The starting design was a 63-residue minibinder with three helices, and it had no reliably predicted position on its target, an archaeal polyribonucleotide nucleotidyltransferase. All structures here were predicted by computer, and all outcomes were calculated from their interfaces rather than measured.

Target sequence: MYVKIPHDRIGAVIGPKGSVKQLIEERSTATLDIDSKSGTVQVLAPDDPVRAMQAMEVVKAIGRGFSPERAIVLFDDDFLVLEVINIAANTPKELKRIKGRIIGTSGRTREMIETVTHVSVSVYGKTVSVIGYPEQTHVAKTAIEMLIDGAPHSSVYGYVEKKRRELAGKQAAHY

Starting binder: SAYSLTIEEALEKVREMQEEAKEGGPQALLLLFFELFERYASNDEEYYIARRKFIILWREVNA

Backbone model:
Amino acid sequence: MYVKIPHDRIGAVIGPKGSVKQLIEERSTATLDIDSKSGTVQVLAPDDPVRAMQAMEVVKAIGRGFSPERAIVLFDDDFLVLEVINIAANTPKELKRIKGRIIGTSGRTREMIETVTHVSVSVYGKTVSVIGYPEQTHVAKTAIEMLIDGAPHSSVYGYVEKKRRELAGKQAAHY
Amino acid sequence: SAYSLTIEEALEKVREMQEEAKEGGPQALLLLFFELFERYASNDEEYYIARRKFIILWREVNA
């Protein structure tokens, strides 16, 4: 199993003196084979396919602009997921405008989504990526898609706040 | 594609192979795992459903 990442993100996957690569290999009990020329990262010889899947998602998250520190939380819980949302934009100007709507003034829109839905958000290239539990990432994804489609920020805030109350009512404790 | 299985069919096959692998064939389960997640490596809803079901099944069989 493999994932292709942007060339300018390969250095972040490797990290200083290979420290990020080593951490991922230790947490997953697998080997990463990184081909810098193709941008391909392959997970080799996994003992645990769940951890191997997490390693793939961590590499993908770093490739979509998450810092290694933010991406490695995917190892902390098997049910954390990475969602990648494509930004449909026809021109670089349109892309920049849409990314500006998602981030918001001083990052306030992104921060509101992260805080209310308890997810982490990364805007990179032509994607918006989200780390969280599936119910939370679904709400965040819908909010981000509304922003991409041009919905007023007030409508997005109302949606997210309504869903926050629903999410708070659904929390289940496990021992 | 070489993989025309539904998510439910693929997960049932994982369970069957895991039961047979108790005789010494965990490699077959790893191969099916790679086929399943390579096919559904897009970030769509089917991927997250398959991912959750595989995790639950894997934990049950290897508990």

Each mutant was built on and compared with the baseline, the best design up to that point. The first carried F37I in the binder's second helix, where the uncertain pose left Phe37 without assignable contacts. Predicted affinity increased sharply, and this became the baseline. Ile37 only grazed the target's Met53, so the benefit may have come from removing a ring that kept the helix from settling.

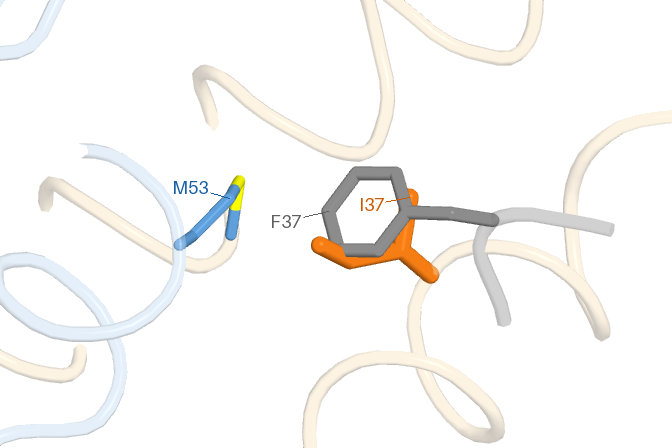
F37I beside target Met53, with the old binder laid onto the new pose, the old side chain gray, the new one orange and the target residue blue. Throughout, dashed lines are the polar contacts of just the one model drawn; a bond that most other predictions lack is treated as absent in the text.

Next came F33D with I55L. Phe33 lay against the target's Pro49, Val50 and Met53, while Ile55, in the third helix, met target Val50, Asp78 and Phe79. The modelled interaction got much weaker, and the binder could no longer be placed reliably. Putting a charge on a nonpolar patch is a likely cause, though neither change was tested alone.

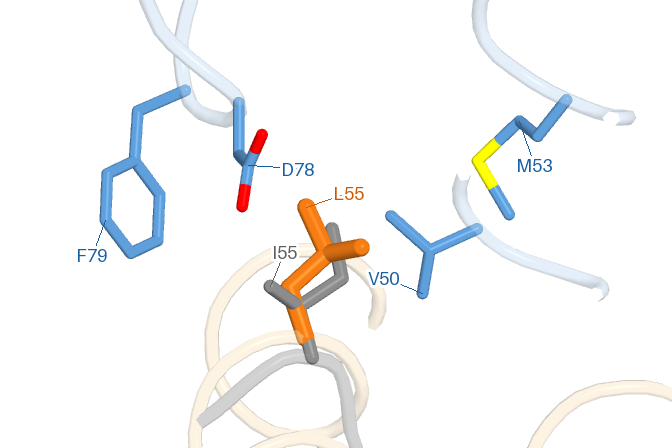
I55L with target Val50, Met53, Asp78 and Phe79.

L30F and F33Y altered neighboring turns of the second helix. Leu30 touched the target's Pro46, Pro49 and Ala52, next to the patch covered by the binder's Phe33. Predicted affinity fell steeply, again leaving no dependable pose. This surface may lack room for an extra ring or hydroxyl group.

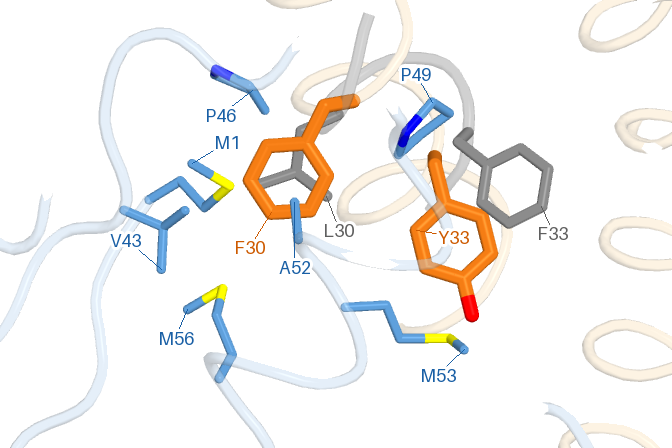
L30F and F33Y near target Pro46, Pro49, Ala52 and Met53.

Another mutant combined F34M in the second helix with D44K in the third. Phe34 rested on the target's Met1, Met53 and Met56, and Asp44 formed a salt bridge with target Lys141 while lying near the negative charge of target Glu83. The modelled interaction got stronger, and both changes were carried forward.

Met34 kept the same methionine partners, Lys44 formed a salt bridge with target Glu83, and the binder's Ile37 settled against target Met53 as the binder's Arg51 left it. Turning repulsion into attraction plausibly helped, but so might the flexibility of methionine.

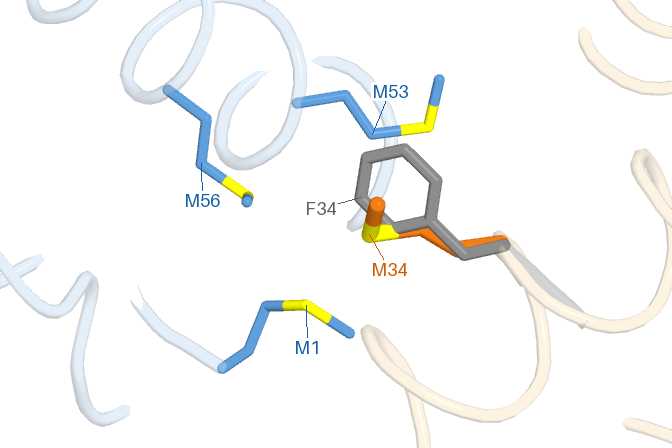
F34M among target Met1, Met53 and Met56.

R59F replaced a third-helix arginine that formed salt bridges with the target's Asp48 and Asp78, touched its Val50 and sat near its like-charged Arg51. Predicted affinity decreased greatly, and the pose became uncertain. Phenylalanine cannot pair with either aspartate, which probably outweighed any relief from repulsion.

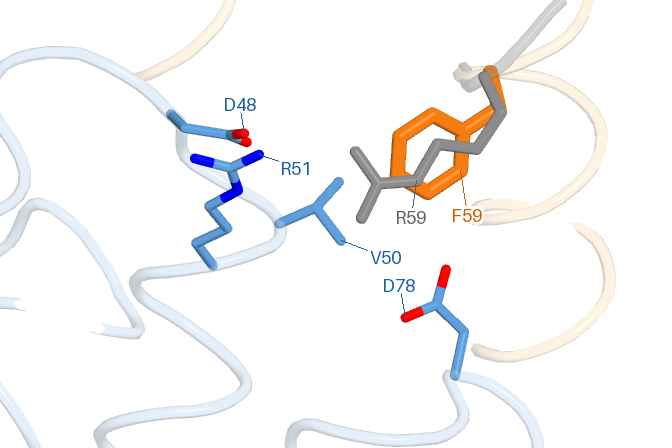
R59F with target Asp48, Val50, Arg51 and Asp78.

I7L and P26G came together. Ile7, in the first helix, had no consistent target contact, while Pro26, in the loop before the second, leaned on target Ala45. The result was a far weaker modelled interaction. Leu7 stayed out of contact, Gly26 only brushed target Pro46, and the binder's Met34 lost target Met53. Trading rigid proline for flexible glycine may have loosened this edge, although Leu7 could also have affected the fold.

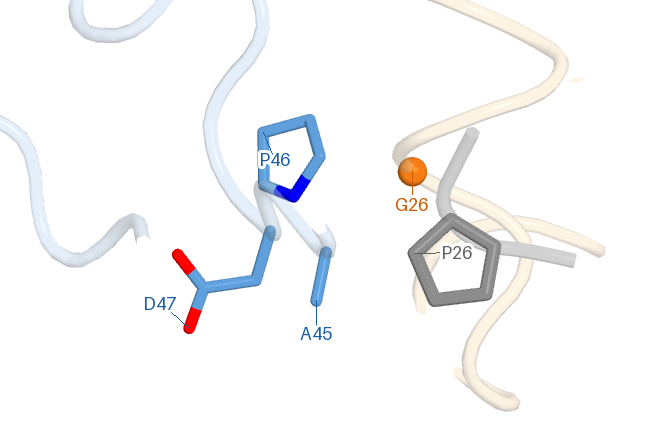
P26G beside target Ala45, Pro46 and Asp47.

Q27F changed a glutamine at the start of the second helix that hydrogen-bonded to the backbone of target Val43 and Ala45 and lay against target Leu44. Predicted affinity dropped sharply. Phe27 met target Pro46 instead, while the binder's Pro26 lost target Ala45 and its Leu29 and Phe33 lost target Pro49. The glutamine's hydrogen bonds, which a phenyl ring cannot replace, seem to have held the helix in register.

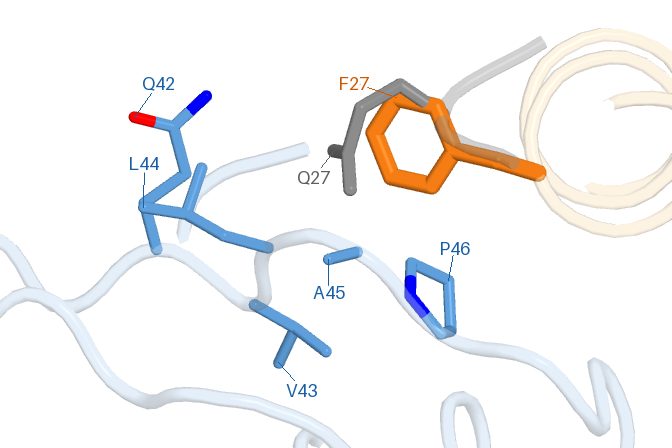
Q27F along the target stretch from Gln42 to Pro46.

M34L revisited the binder position touching the target's Met1, Met53 and Met56. The modelled interaction became much weaker. Leu34 made only glancing contact with Met1, and Met53 now met the binder's Leu30, Arg51 and Ile55 instead of Phe33 and Ile37. Both phenylalanine and methionine had spanned the methionine cluster, suggesting that the shorter, branched leucine lacked the reach or shape.

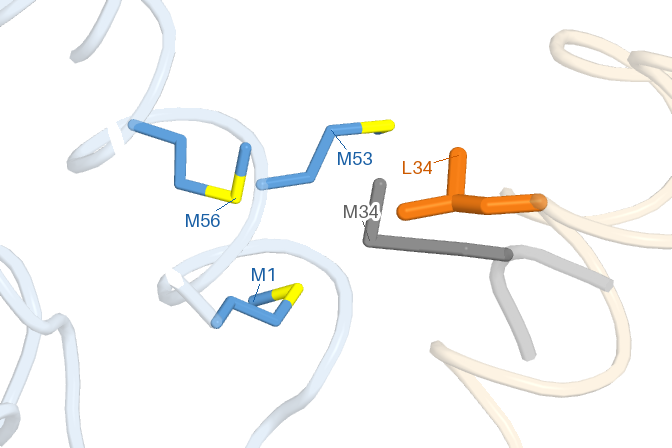
M34L with target Met1, Met53 and Met56.

Q27E and L30A changed both the glutamine bonded to the target backbone and the leucine resting on target Pro46, Pro49 and Ala52. Predicted affinity decreased. Glu27 barely reached target Leu44 and Ala45, while Ala30 touched target Met1 and Pro49. A charged glutamate cannot donate a hydrogen bond as glutamine does, and alanine fills less space, so either could have contributed.

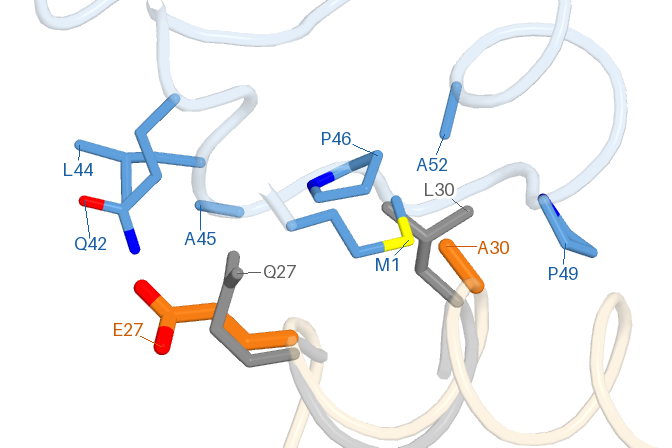
Q27E and L30A near target Met1, Leu44, Ala45, Pro46, Pro49 and Ala52.

L31K was paired with L57A. Leu31, in the second helix, touched target Met1, and Leu57, in the third, had no regular partner on the target. Predicted affinity increased, making this the new baseline. Neither new side chain held a steady target contact, but the binder's Trp58 gained a hydrogen bond to target Asp48. The effect may have been indirect, and the contacts do not clearly explain it.

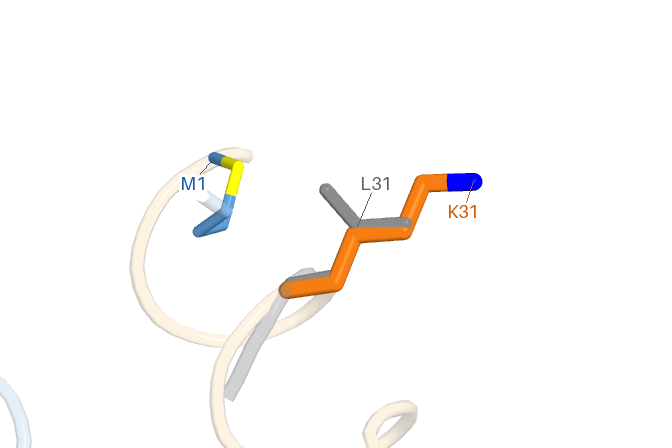
L31K beside target Met1.

L29R swapped a second-helix leucine that lay against the target's Asp47 and Pro49. The modelled interaction was about as strong as before, so the baseline stayed. Arg29 kept Pro49 and added a salt bridge and a backbone hydrogen bond with Asp47. However, the binder's Gln27 lost its bond to target Val43 and its Leu30 lost target Pro46, perhaps cancelling the gain.

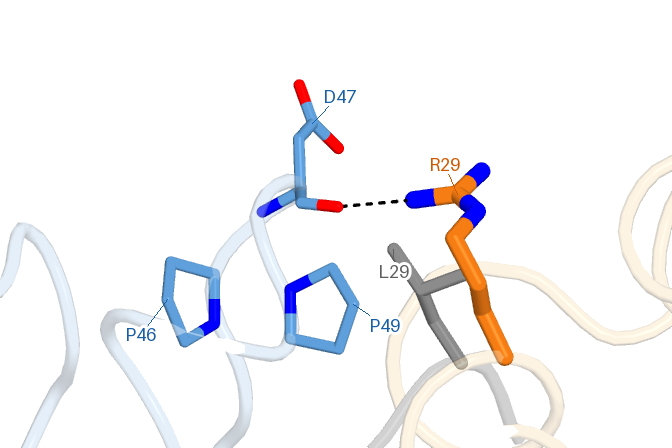
L29R with target Pro46, Asp47 and Pro49.

In the third helix, W58Y replaced the tryptophan that hydrogen-bonded to target Asp48 and covered target Pro49 and Val50. Predicted affinity was essentially unchanged, and the change was not kept. Tyr58 preserved the packing without the hydrogen bond, which suggests that this bond contributed little.

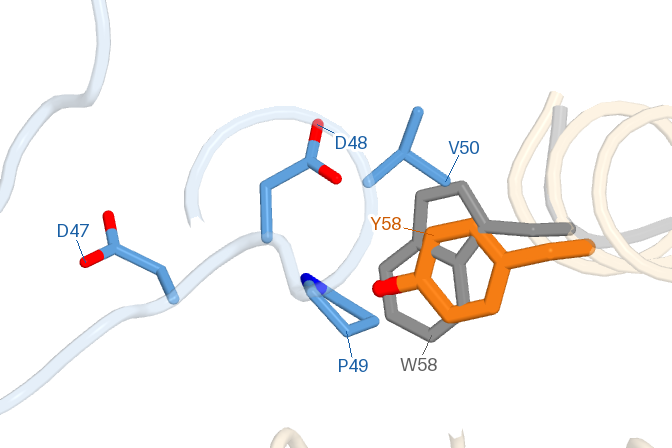
W58Y near target Asp47, Asp48, Pro49 and Val50.

R52Y and R59K changed two third-helix arginines, with Arg52 resting on target Phe79 and Arg59 bridging target Asp48 and Asp78. The modelled interaction held roughly steady, and neither change was adopted. Tyr52 still met Phe79, while Lys59 paired with Asp78 alone. Each replacement apparently did enough of its predecessor's job.

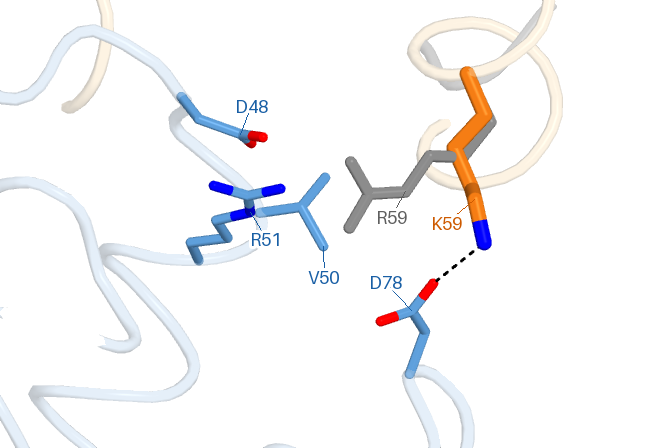
R59K with target Asp48, Val50, Arg51 and Asp78.

L29F and L30H replaced adjacent leucines, the first touching target Asp47 and Pro49 and the second target Pro46, Pro49 and Ala52. The modelled interaction got weaker. Phe29 kept only Asp47, His30 kept Ala52 but traded the prolines for the target's methionine cluster, and the binder's Gln27 lost both backbone hydrogen bonds. The two rings may have nudged the helix out of position.

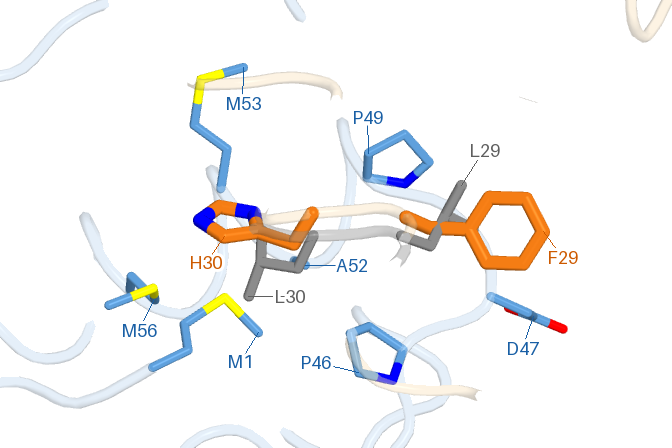
L29F and L30H near target Pro46, Asp47, Pro49, Ala52 and Met53.

I55L returned alongside R59Y. Ile55 sat against the target's Val50, Asp78 and Phe79, one turn from the salt bridges made by the binder's Arg59. Predicted affinity decreased by a wide margin. Leu55 kept the same partners, and Tyr59 touched Val50 and hydrogen-bonded to Asp78, but the salt bridges vanished, as did the bond from binder Trp58 to target Asp48. The lost charge is the likelier cause given R59F, though Leu55 may share the blame.

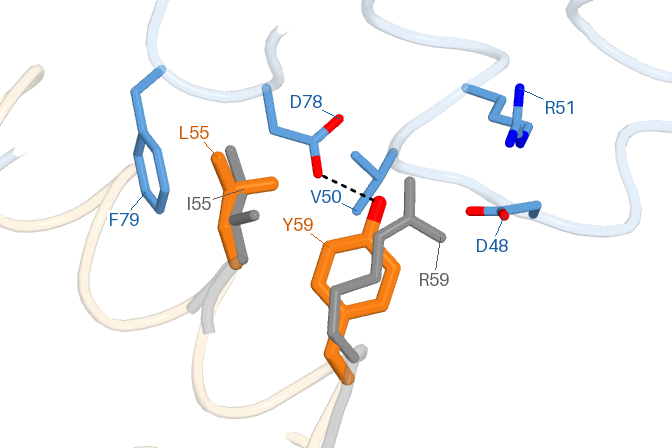
I55L and R59Y with target Asp48, Val50, Asp78 and Phe79.

In the L30A and M34K mutant, the original residues had covered target Pro46, Pro49 and Ala52 and the three target methionines, respectively. Predicted affinity decreased. Ala30 touched target Met1 and Pro49, while Lys34 found no lasting partner. A charged side chain probably suits the greasy cluster poorly, but the smaller alanine could also have mattered.

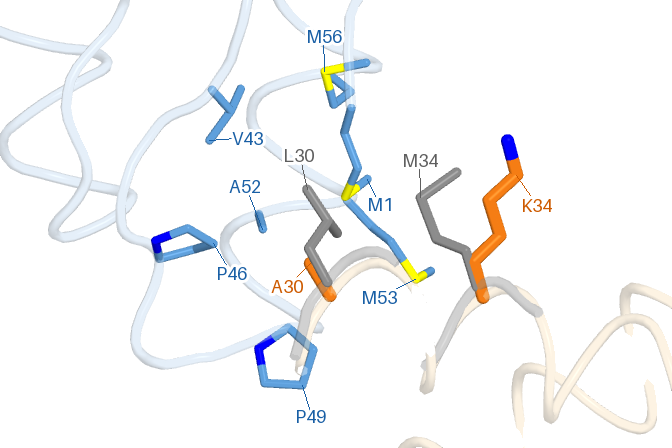
L30A and M34K near target Met1, Pro49, Met53 and Met56.

Q27I replaced the glutamine that lay along target Leu44 and bonded to the backbone on either side. The modelled interaction weakened. Ile27 made no consistent contact, again suggesting that this position needs a hydrogen bond donor.

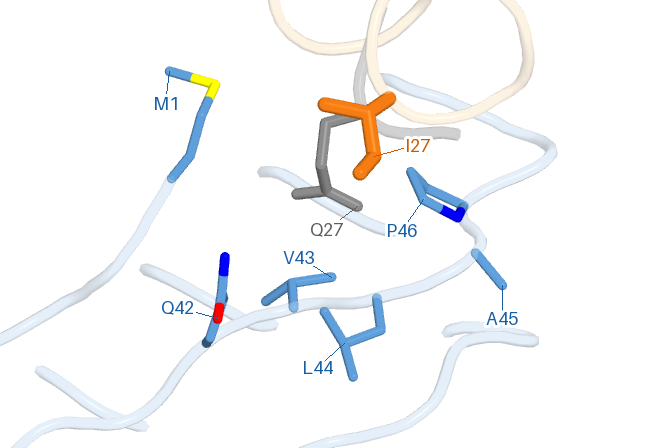
Q27I beside target Val43, Leu44 and Ala45.

R59K on its own exchanged the arginine bridging target Asp48 and Asp78. Predicted affinity stayed about level, and the baseline was retained. Lys59 formed a salt bridge only with Asp78, so keeping a positive charge here appeared to matter more than reaching both aspartates.

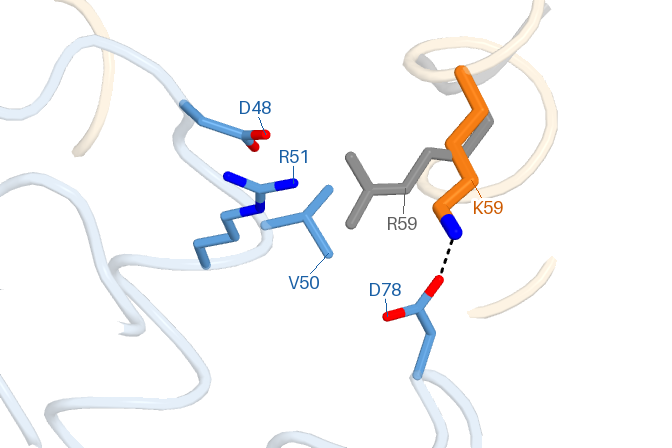
R59K among target Asp48, Val50, Arg51 and Asp78.

The best design overall carried L31K, F34M, F37I, D44K and L57A. It had a confidently modelled interface and much higher predicted affinity than the start.

Final binder: SAYSLTIEEALEKVREMQEEAKEGGPQALLKLFMELIERYASNKEEYYIARRKFIIAWREVNA

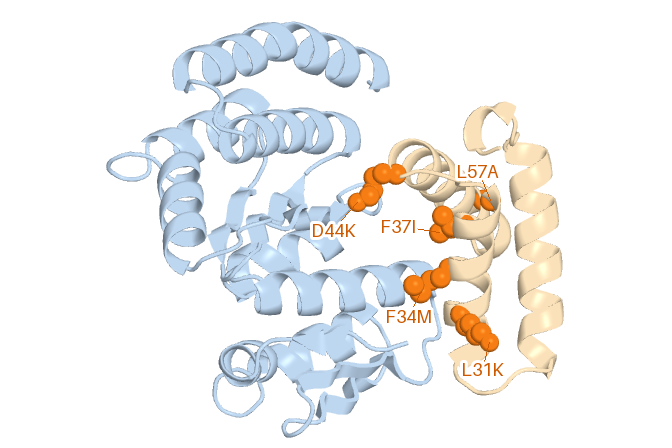
The final complex, with the target pale blue, the binder pale orange and side chains that differ from the start as orange spheres.

Against this target, the predictions favor a closely fitted nonpolar face on the binder's second helix. Leu30 and Phe33 cover the surface around target Pro49, a long nonpolar side chain such as Met34 reaches target Met1, Met53 and Met56, and position 37 prefers isoleucine to phenylalanine. At the helix's start, Pro26 meets target Ala45 and Gln27 supplies hydrogen bonds to the target backbone.

Along the third helix, they favor positive charges facing the target's acids: binder Lys44 with Glu83, binder Arg51 with Glu57, and arginine or lysine at 59 with Asp78. The binder's Tyr48 also bonds to target Glu83, and its Ile55 lies against target Val50 and Phe79, while positions 29, 52 and 58 allow some variation. The predictions argue against replacing Gln27, putting leucine at 34 or trading the charge at 59 for a ring. Less certainly, since these came in pairs, they also disfavor glycine at 26, alanine or rings at 30, and polar groups at 33 or 34.